The starting design is a 71-residue minibinder whose two helices, joined by a short loop, lie against ribosome-binding factor A from Spirochaetales.

Target: MSEYSGKRLENRILETISTMIVNGMIKNPNLSRFTSITEVDLSSDNANATVYVSCADERGLDKTVRALNSASGFIQTHIAKVLKTRNTPKLLFKADNSFIEGERLNNIIDEAMGRK

Starting binder: DELEQFERFLERLREAFERRAERRRARGDGDDDEEEFERTMGRNLDNLSNQFENWVREEARRRRRDEDDDD

This is the structural model for those sequences.
Amino acid sequence: MSEYSGKRLENRILETISTMIVNGMIKNPNLSRFTSITEVDLSSDNANATVYVSCADERGLDKTVRALNSASGFIQTHIAKVLKTRNTPKLLFKADNSFIEGERLNNIIDEAMGRK
Amino acid sequence: DELEQFERFLERLREAFERRAERRRARGDGDDDEEEFERTMGRNLDNLSNQFENWVREEARRRRRDEDDDD
């Protein structure tokens, strides 16, 4: 019963935050232009959610993550309203390193293989 | 290059969400909630693309003006 709720809750949180960003509801000048949420990972007790963030301009990613964490209470309150959840998880925003890690790894492989 | 970087960013987001949808269908989780998620995220990606296109137009106008002033 609660397992399906946990996975559905991850989807609902991801879409809610993504919609907030696209609609300009998070008004922080440090939020990078063209930011998206790539993944939400709920703890087993659904008390905490790790939210992974990516930006089109990776140079602004750390700043954006800090801006989102600064707004996490506002975002959590909005999620509680939209989803009508009684126990809305606390949010921790983290950089999605998968884009960055992929670029760095490819560059290391290319250099090691003498392609440059 | 900012345009190409953004287009690649959108492509990776679309691929990530499509892969997620494929996994859920393979597991038999294709209910109405999953279909609404896909529709909403597709709409959000379209909106983001429109915002980027507008930004590119605005930047092109601003850069052309700056080049005239610098010369």

The binder's first helix sets Phe9 among target Ser36, Ser54, Cys55, Ala56 and Phe99. Its second runs along the target helix bearing Asn11 and Glu15, then reaches target Phe34 in a loop. Every structure here, and every gain, loss or lack of effect, is computed rather than measured.

## Step 1

What does Phe9Lys do in the first helix? It is predicted to impair binding. The ring's contacts give way to an uncertain placement of the binder, perhaps because a charge suits this uncharged patch poorly. The starting design remains the reference, the best design so far, on which each step builds.

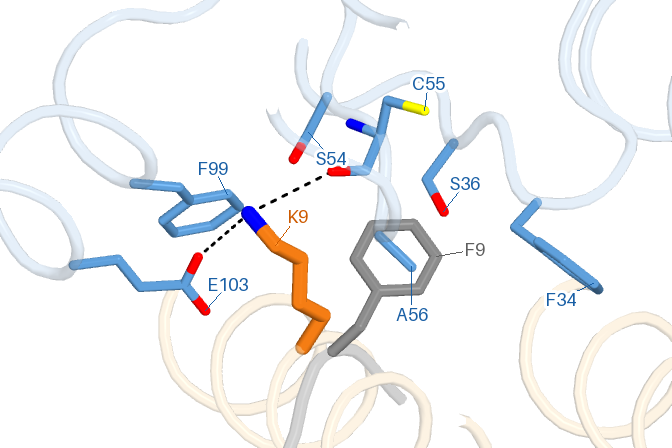
Phe9Lys near target Ser36, Ala56 and Phe99, with the old side chain gray, the new one orange and target residues blue. Only one of the repeated predictions is pictured each time, with dashes for its possible hydrogen bonds; the description keeps to bonds found in a majority of the models.

## Step 2

Does lengthening a second-helix acid with Asp31Glu matter? Predicted affinity is about the same. The salt bridge to target Arg8 disappears, while one between binder Arg43 and target Glu15 may compensate. Asp31 stays.

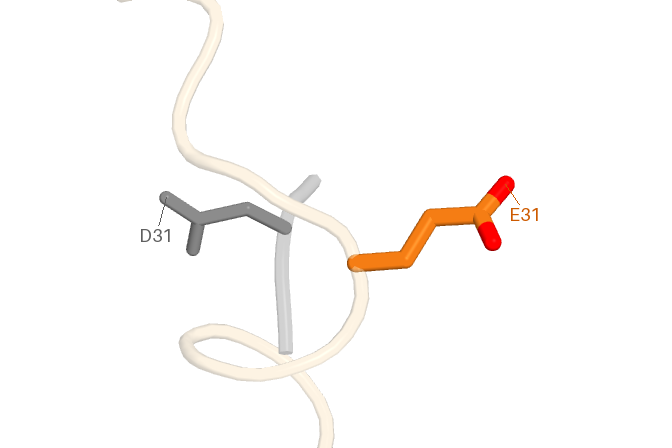
Asp31Glu, with the old binder overlaid on the new pose and no target residue near enough to draw.

## Step 3

How does Phe9Leu, which keeps the position hydrophobic, fare? It is predicted to be harmful and is dropped. No reliable pose emerges, suggesting that leucine alone cannot replace the ring against target Ala56 and Phe99.

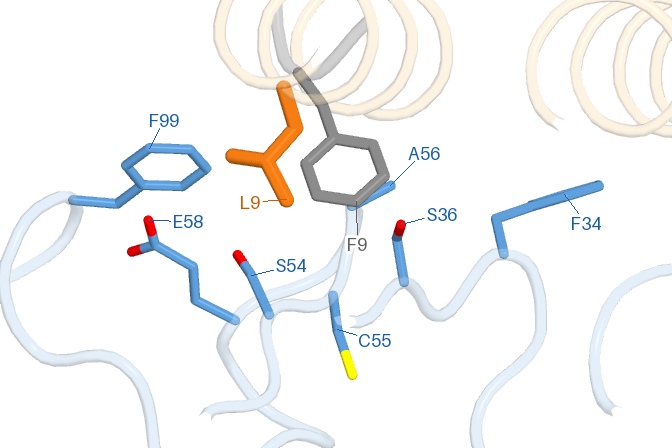
Phe9Leu overlaid on the earlier pose, near target Ser36, Ala56 and Phe99.

## Step 4

What follows from Arg20Phe in the first helix? It is predicted to be harmless, but is not adopted. A salt bridge to target Glu39 becomes a contact with target Asn11, apparently an even trade.

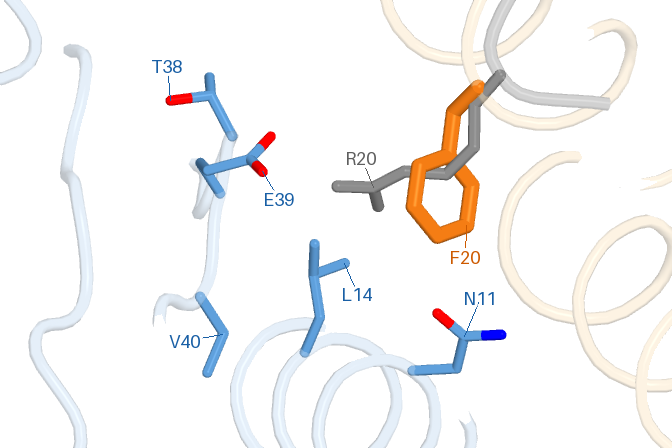
Arg20Phe beside target Asn11 and Glu39.

## Step 5

What happens when Arg12Met and Arg20Asn in the first helix join Asn47Asp in the second? Predicted affinity decreases, and the reference stands. The old residues meet target Phe99, Glu39 and Val22, respectively. The variant cannot be placed with confidence, so contacts do not reveal the cause.

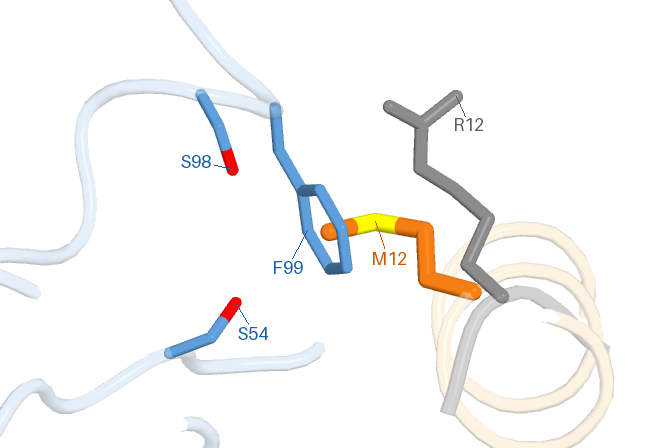
Arg12Met overlaid on the earlier pose, near target Ser98 and Phe99.

## Step 6

How do Phe9Tyr, Arg20Trp and Met41Glu act together? They are predicted to weaken binding and are discarded. The pose is uncertain. Second-helix Met41 had rested against target Leu14, Glu15 and Ser18, where an acid might be repelled, but the other substitutions could also contribute.

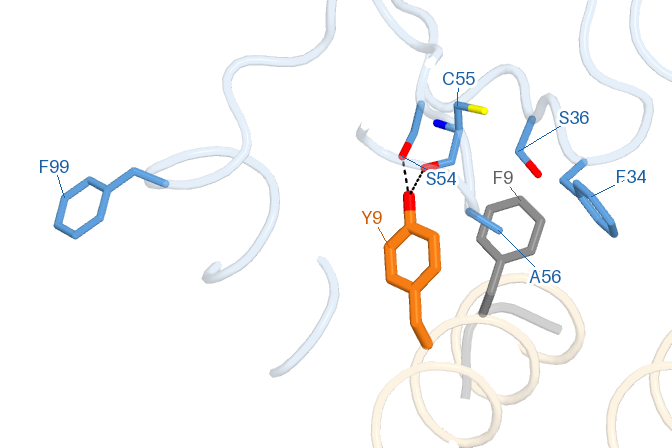
Phe9Tyr among target Ser36, Ser54 and Phe99.

## Step 7

What does Thr40Ile do in the second helix? It is predicted to improve binding and enters the reference. Threonine touches target Glu15, whereas isoleucine also reaches target Asn11 as the pose shifts. The larger nonpolar side chain plausibly covers this stretch of helix better.

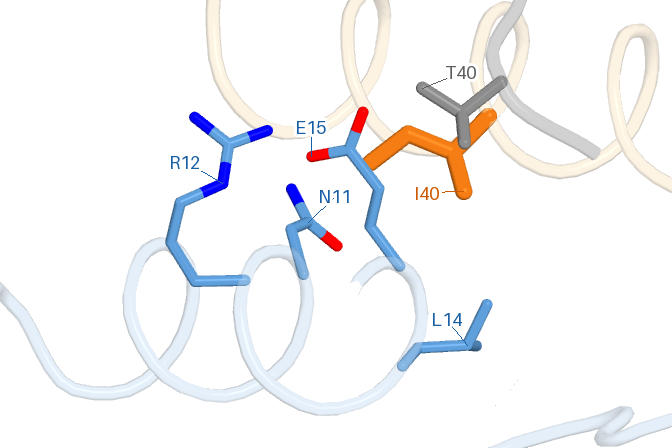
Thr40Ile near target Asn11 and Glu15, with the old binder overlaid on the new pose.

## Step 8

What about a ring there, with Ile40Phe? The predicted effect is neutral. Phenylalanine keeps target Glu15 and trades target Asn11 for Ser18, so extra bulk seems only to relocate the contact. Ile40 stays.

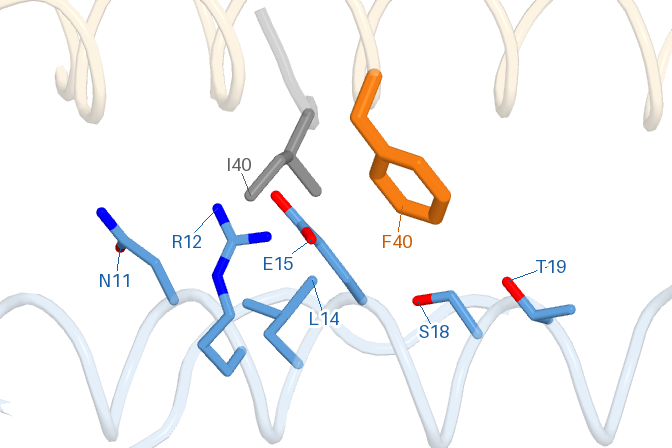
Ile40Phe beside target Asn11, Glu15 and Ser18.

## Step 9

Do the conservative substitutions Arg20Lys, Glu36Asp and Gln51Asn, spread over both helices, make a difference? Predicted affinity holds steady, and none is kept. The shorter side chains preserve salt bridges to target Glu39 and Arg12 and contact with target Phe34, which may explain the tolerance.

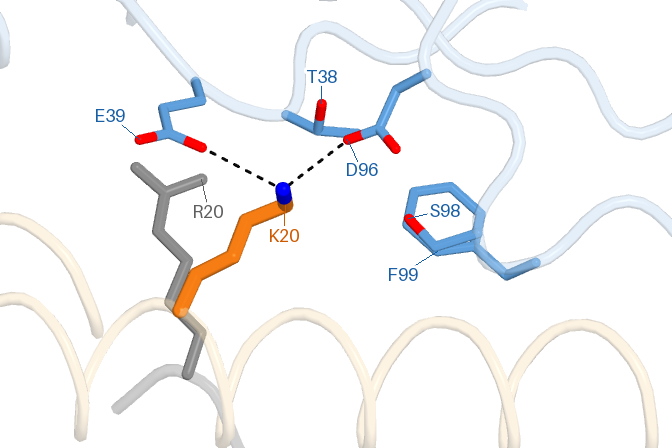
Arg20Lys near target Glu39 and Asp96, with the old binder overlaid on the new pose.

## Step 10

What comes of first-helix Leu13Val, loop Asp29Glu and second-helix Glu36Tyr? The set is predicted to be harmless, leaving the reference unchanged. Val13 still touches target Ser36, while Glu29 loses the bridge to target Lys7 and nears the target's like-charged Glu10. Tyr36 may offset this, replacing a salt bridge with hydrogen bonds to target Arg12 and Glu15.

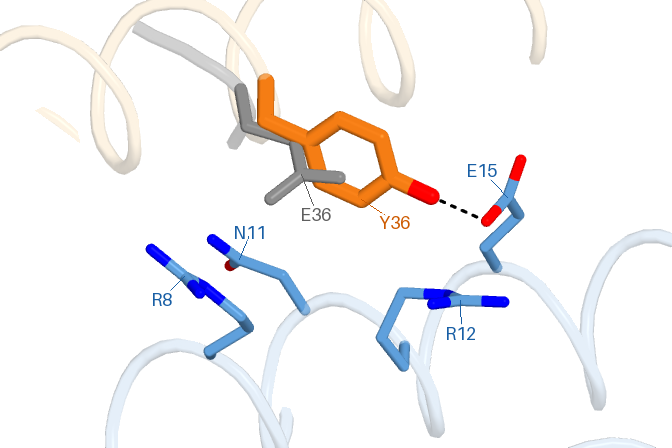
Glu36Tyr beside target Asn11, Arg12 and Glu15.

## Step 11

What happens when Glu34Gln removes a second-helix charge? Predicted affinity increases, and the substitution is carried forward. The bridge to target Lys7 is lost, and glutamine finds no lasting partner. The benefit may be indirect: binder Arg24 and Arg27 now pair with target Glu10, and Arg24 hydrogen-bonds to target Asn11.

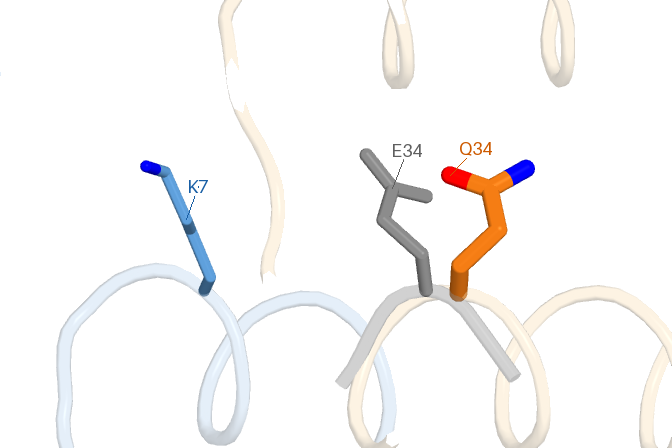
Glu34Gln near target Lys7.

## Step 12

How do first-helix Phe17Gln and Arg24Glu fare with second-helix Phe52Tyr? They are predicted to impair binding and are dropped. Position 17 loses target Thr38, and position 24 exchanges target Glu10, Glu39 and Asn11 for a bridge to Lys7. Either change could be responsible, while Tyr52 retains contact with target Phe34.

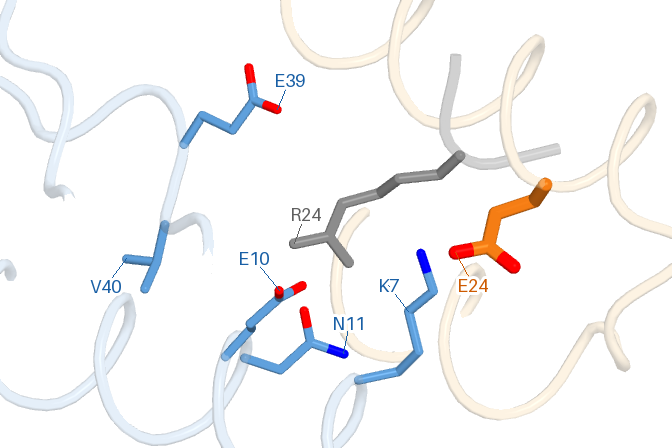
Arg24Glu among target Lys7, Glu10, Asn11 and Glu39.

## Step 13

What does a charge reversal late in the first helix, Arg27Glu, do? It is predicted to be harmful, so Arg27 stays. Its salt bridge switches from target Glu10 to target Lys7, a swap that does not by itself explain the decline.

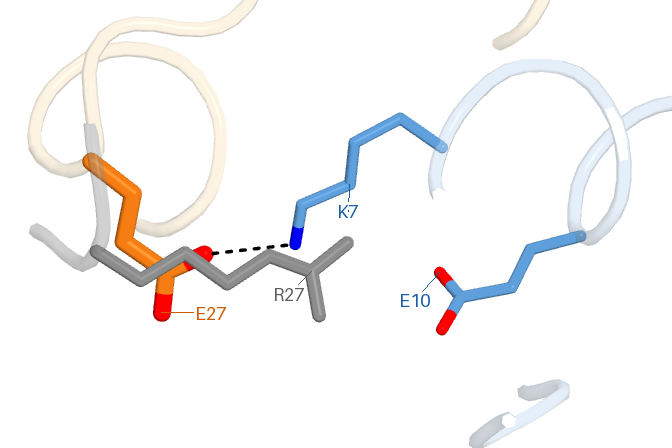
Arg27Glu near target Lys7 and Glu10.

## Step 14

Does Gln5Lys, early in the first helix, matter? Predicted binding is essentially unchanged, and Gln5 remains. Lysine gives up a hydrogen bond to the backbone of target Ala56 without replacing it, suggesting that this bond contributes little.

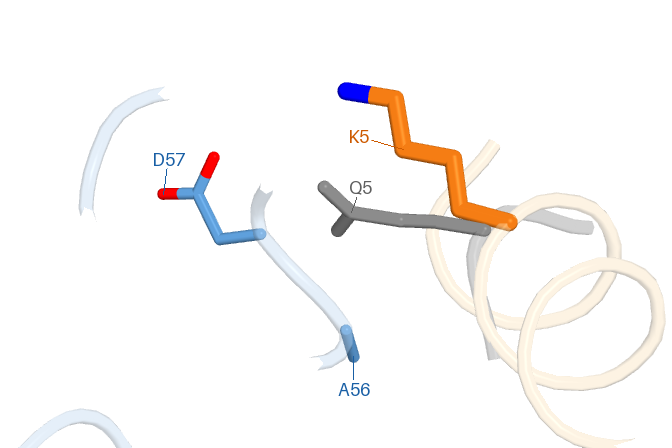
Gln5Lys near target Ala56 and Asp57.

## Step 15

What is the effect of Asp29Thr in the loop? Predicted affinity decreases, so Asp29 is retained. Aspartate forms a salt bridge with target Lys7, which neutral threonine only grazes. Bridges from binder Arg24 to target Glu39 and binder Arg27 to target Glu10 also vanish, so the acid may steady this whole end.

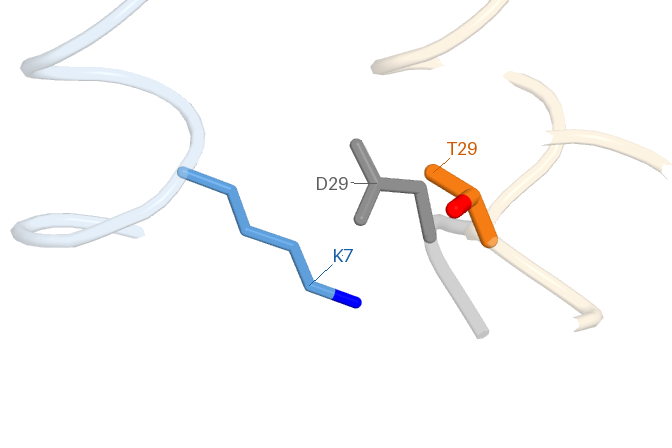
Asp29Thr beside target Lys7.

## Step 16

What do Phe9Tyr and Arg24Thr do alongside second-helix Asp33Leu? They are predicted to weaken binding and are not kept. Tyr9 adds hydrogen bonds to target Ser36 and Ser54, and Leu33 leaves target Asn11 for Lys7 and Arg8. Thr24 loses all of the arginine's contacts, a possible cause that this combination cannot isolate.

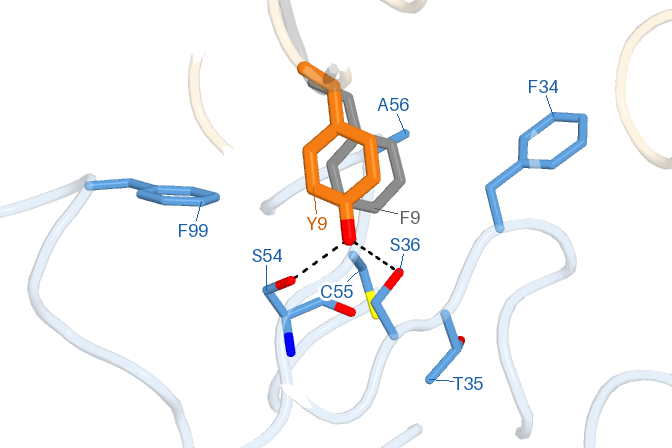
Phe9Tyr near target Ser36, Ser54 and Ala56.

## Step 17

And Arg24Val alone? It is predicted to impair binding, and the reference holds. Short, nonpolar valine cannot reproduce the bridges to target Glu10 and Glu39 or the hydrogen bond to target Asn11. Together with the glutamate and threonine variants, this suggests a preference for a long, positive side chain.

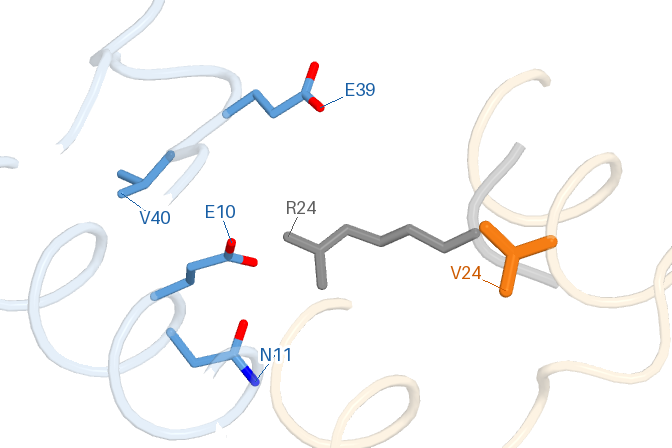
Arg24Val near target Glu10, Asn11 and Glu39.

## Step 18

What happens when Phe9Val, Phe52Leu and Trp55Glu remove aromatic rings from both helices? They are predicted to strengthen binding and are all kept. The pose shifts, and position 9 leaves the patch around target Ala56 for target Ile108 and Ile109. Leu52 keeps target Phe34 and adds Ile109. Glu55 turns contact with target Arg33 into a salt bridge and also touches target Phe34 and Met113. Smaller side chains may make room for the target's C-terminal helix, though no single substitution can take the credit.

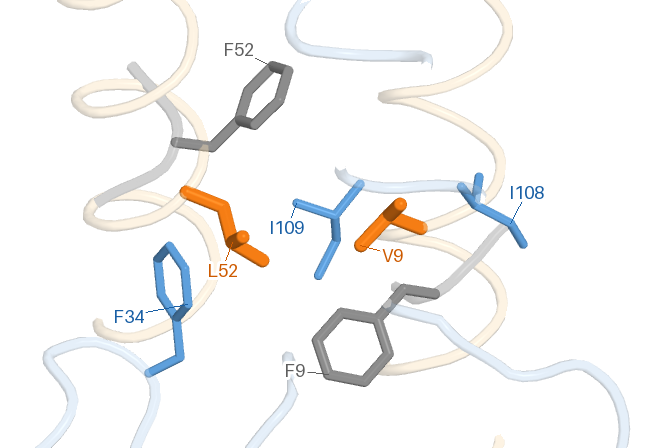
Phe9Val and Phe52Leu near target Phe34, Ile108 and Ile109, with the old binder overlaid on the new pose.

## The resulting design

The best design carries Phe9Val, Glu34Gln, Thr40Ile, Phe52Leu and Trp55Glu. It has a confidently modelled interface and is predicted to bind far better than the start.

Final binder: DELEQFERVLERLREAFERRAERRRARGDGDDDQEEFERIMGRNLDNLSNQLENEVREEARRRRRDEDDDD

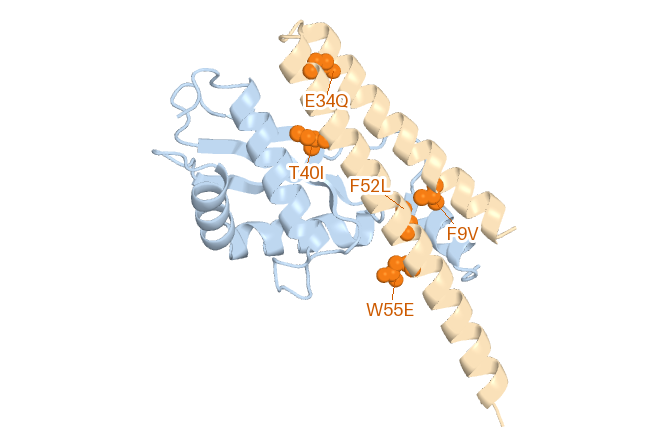
The final complex, with the target pale blue, the binder pale orange and side chains that differ from the start as orange spheres.

## What this target wants

The predictions favor nonpolar binder side chains on two target helices: Ile40 against Asn11 and Glu15, and Val9 and Leu52 around Ile109. Binder Phe17 and Met41 cover target Phe99, while binder Leu48 and Leu52 meet target Phe34.

Around this packing, they favor an acid at binder position 55 facing target Arg33, aspartate at 29 near target Lys7, neutral glutamine at 34, and arginines at 24 and 27. The preferences at 24, 27 and 29 come from an earlier pose, whose salt bridges at these positions are absent from the final model.

They disfavor reversing either arginine's charge, placing valine at 24 or threonine at 29, and replacing Phe9 alone with lysine or leucine. A small side chain at position 9 is supported only together with the substitutions at 52 and 55, where it faces a different part of the target.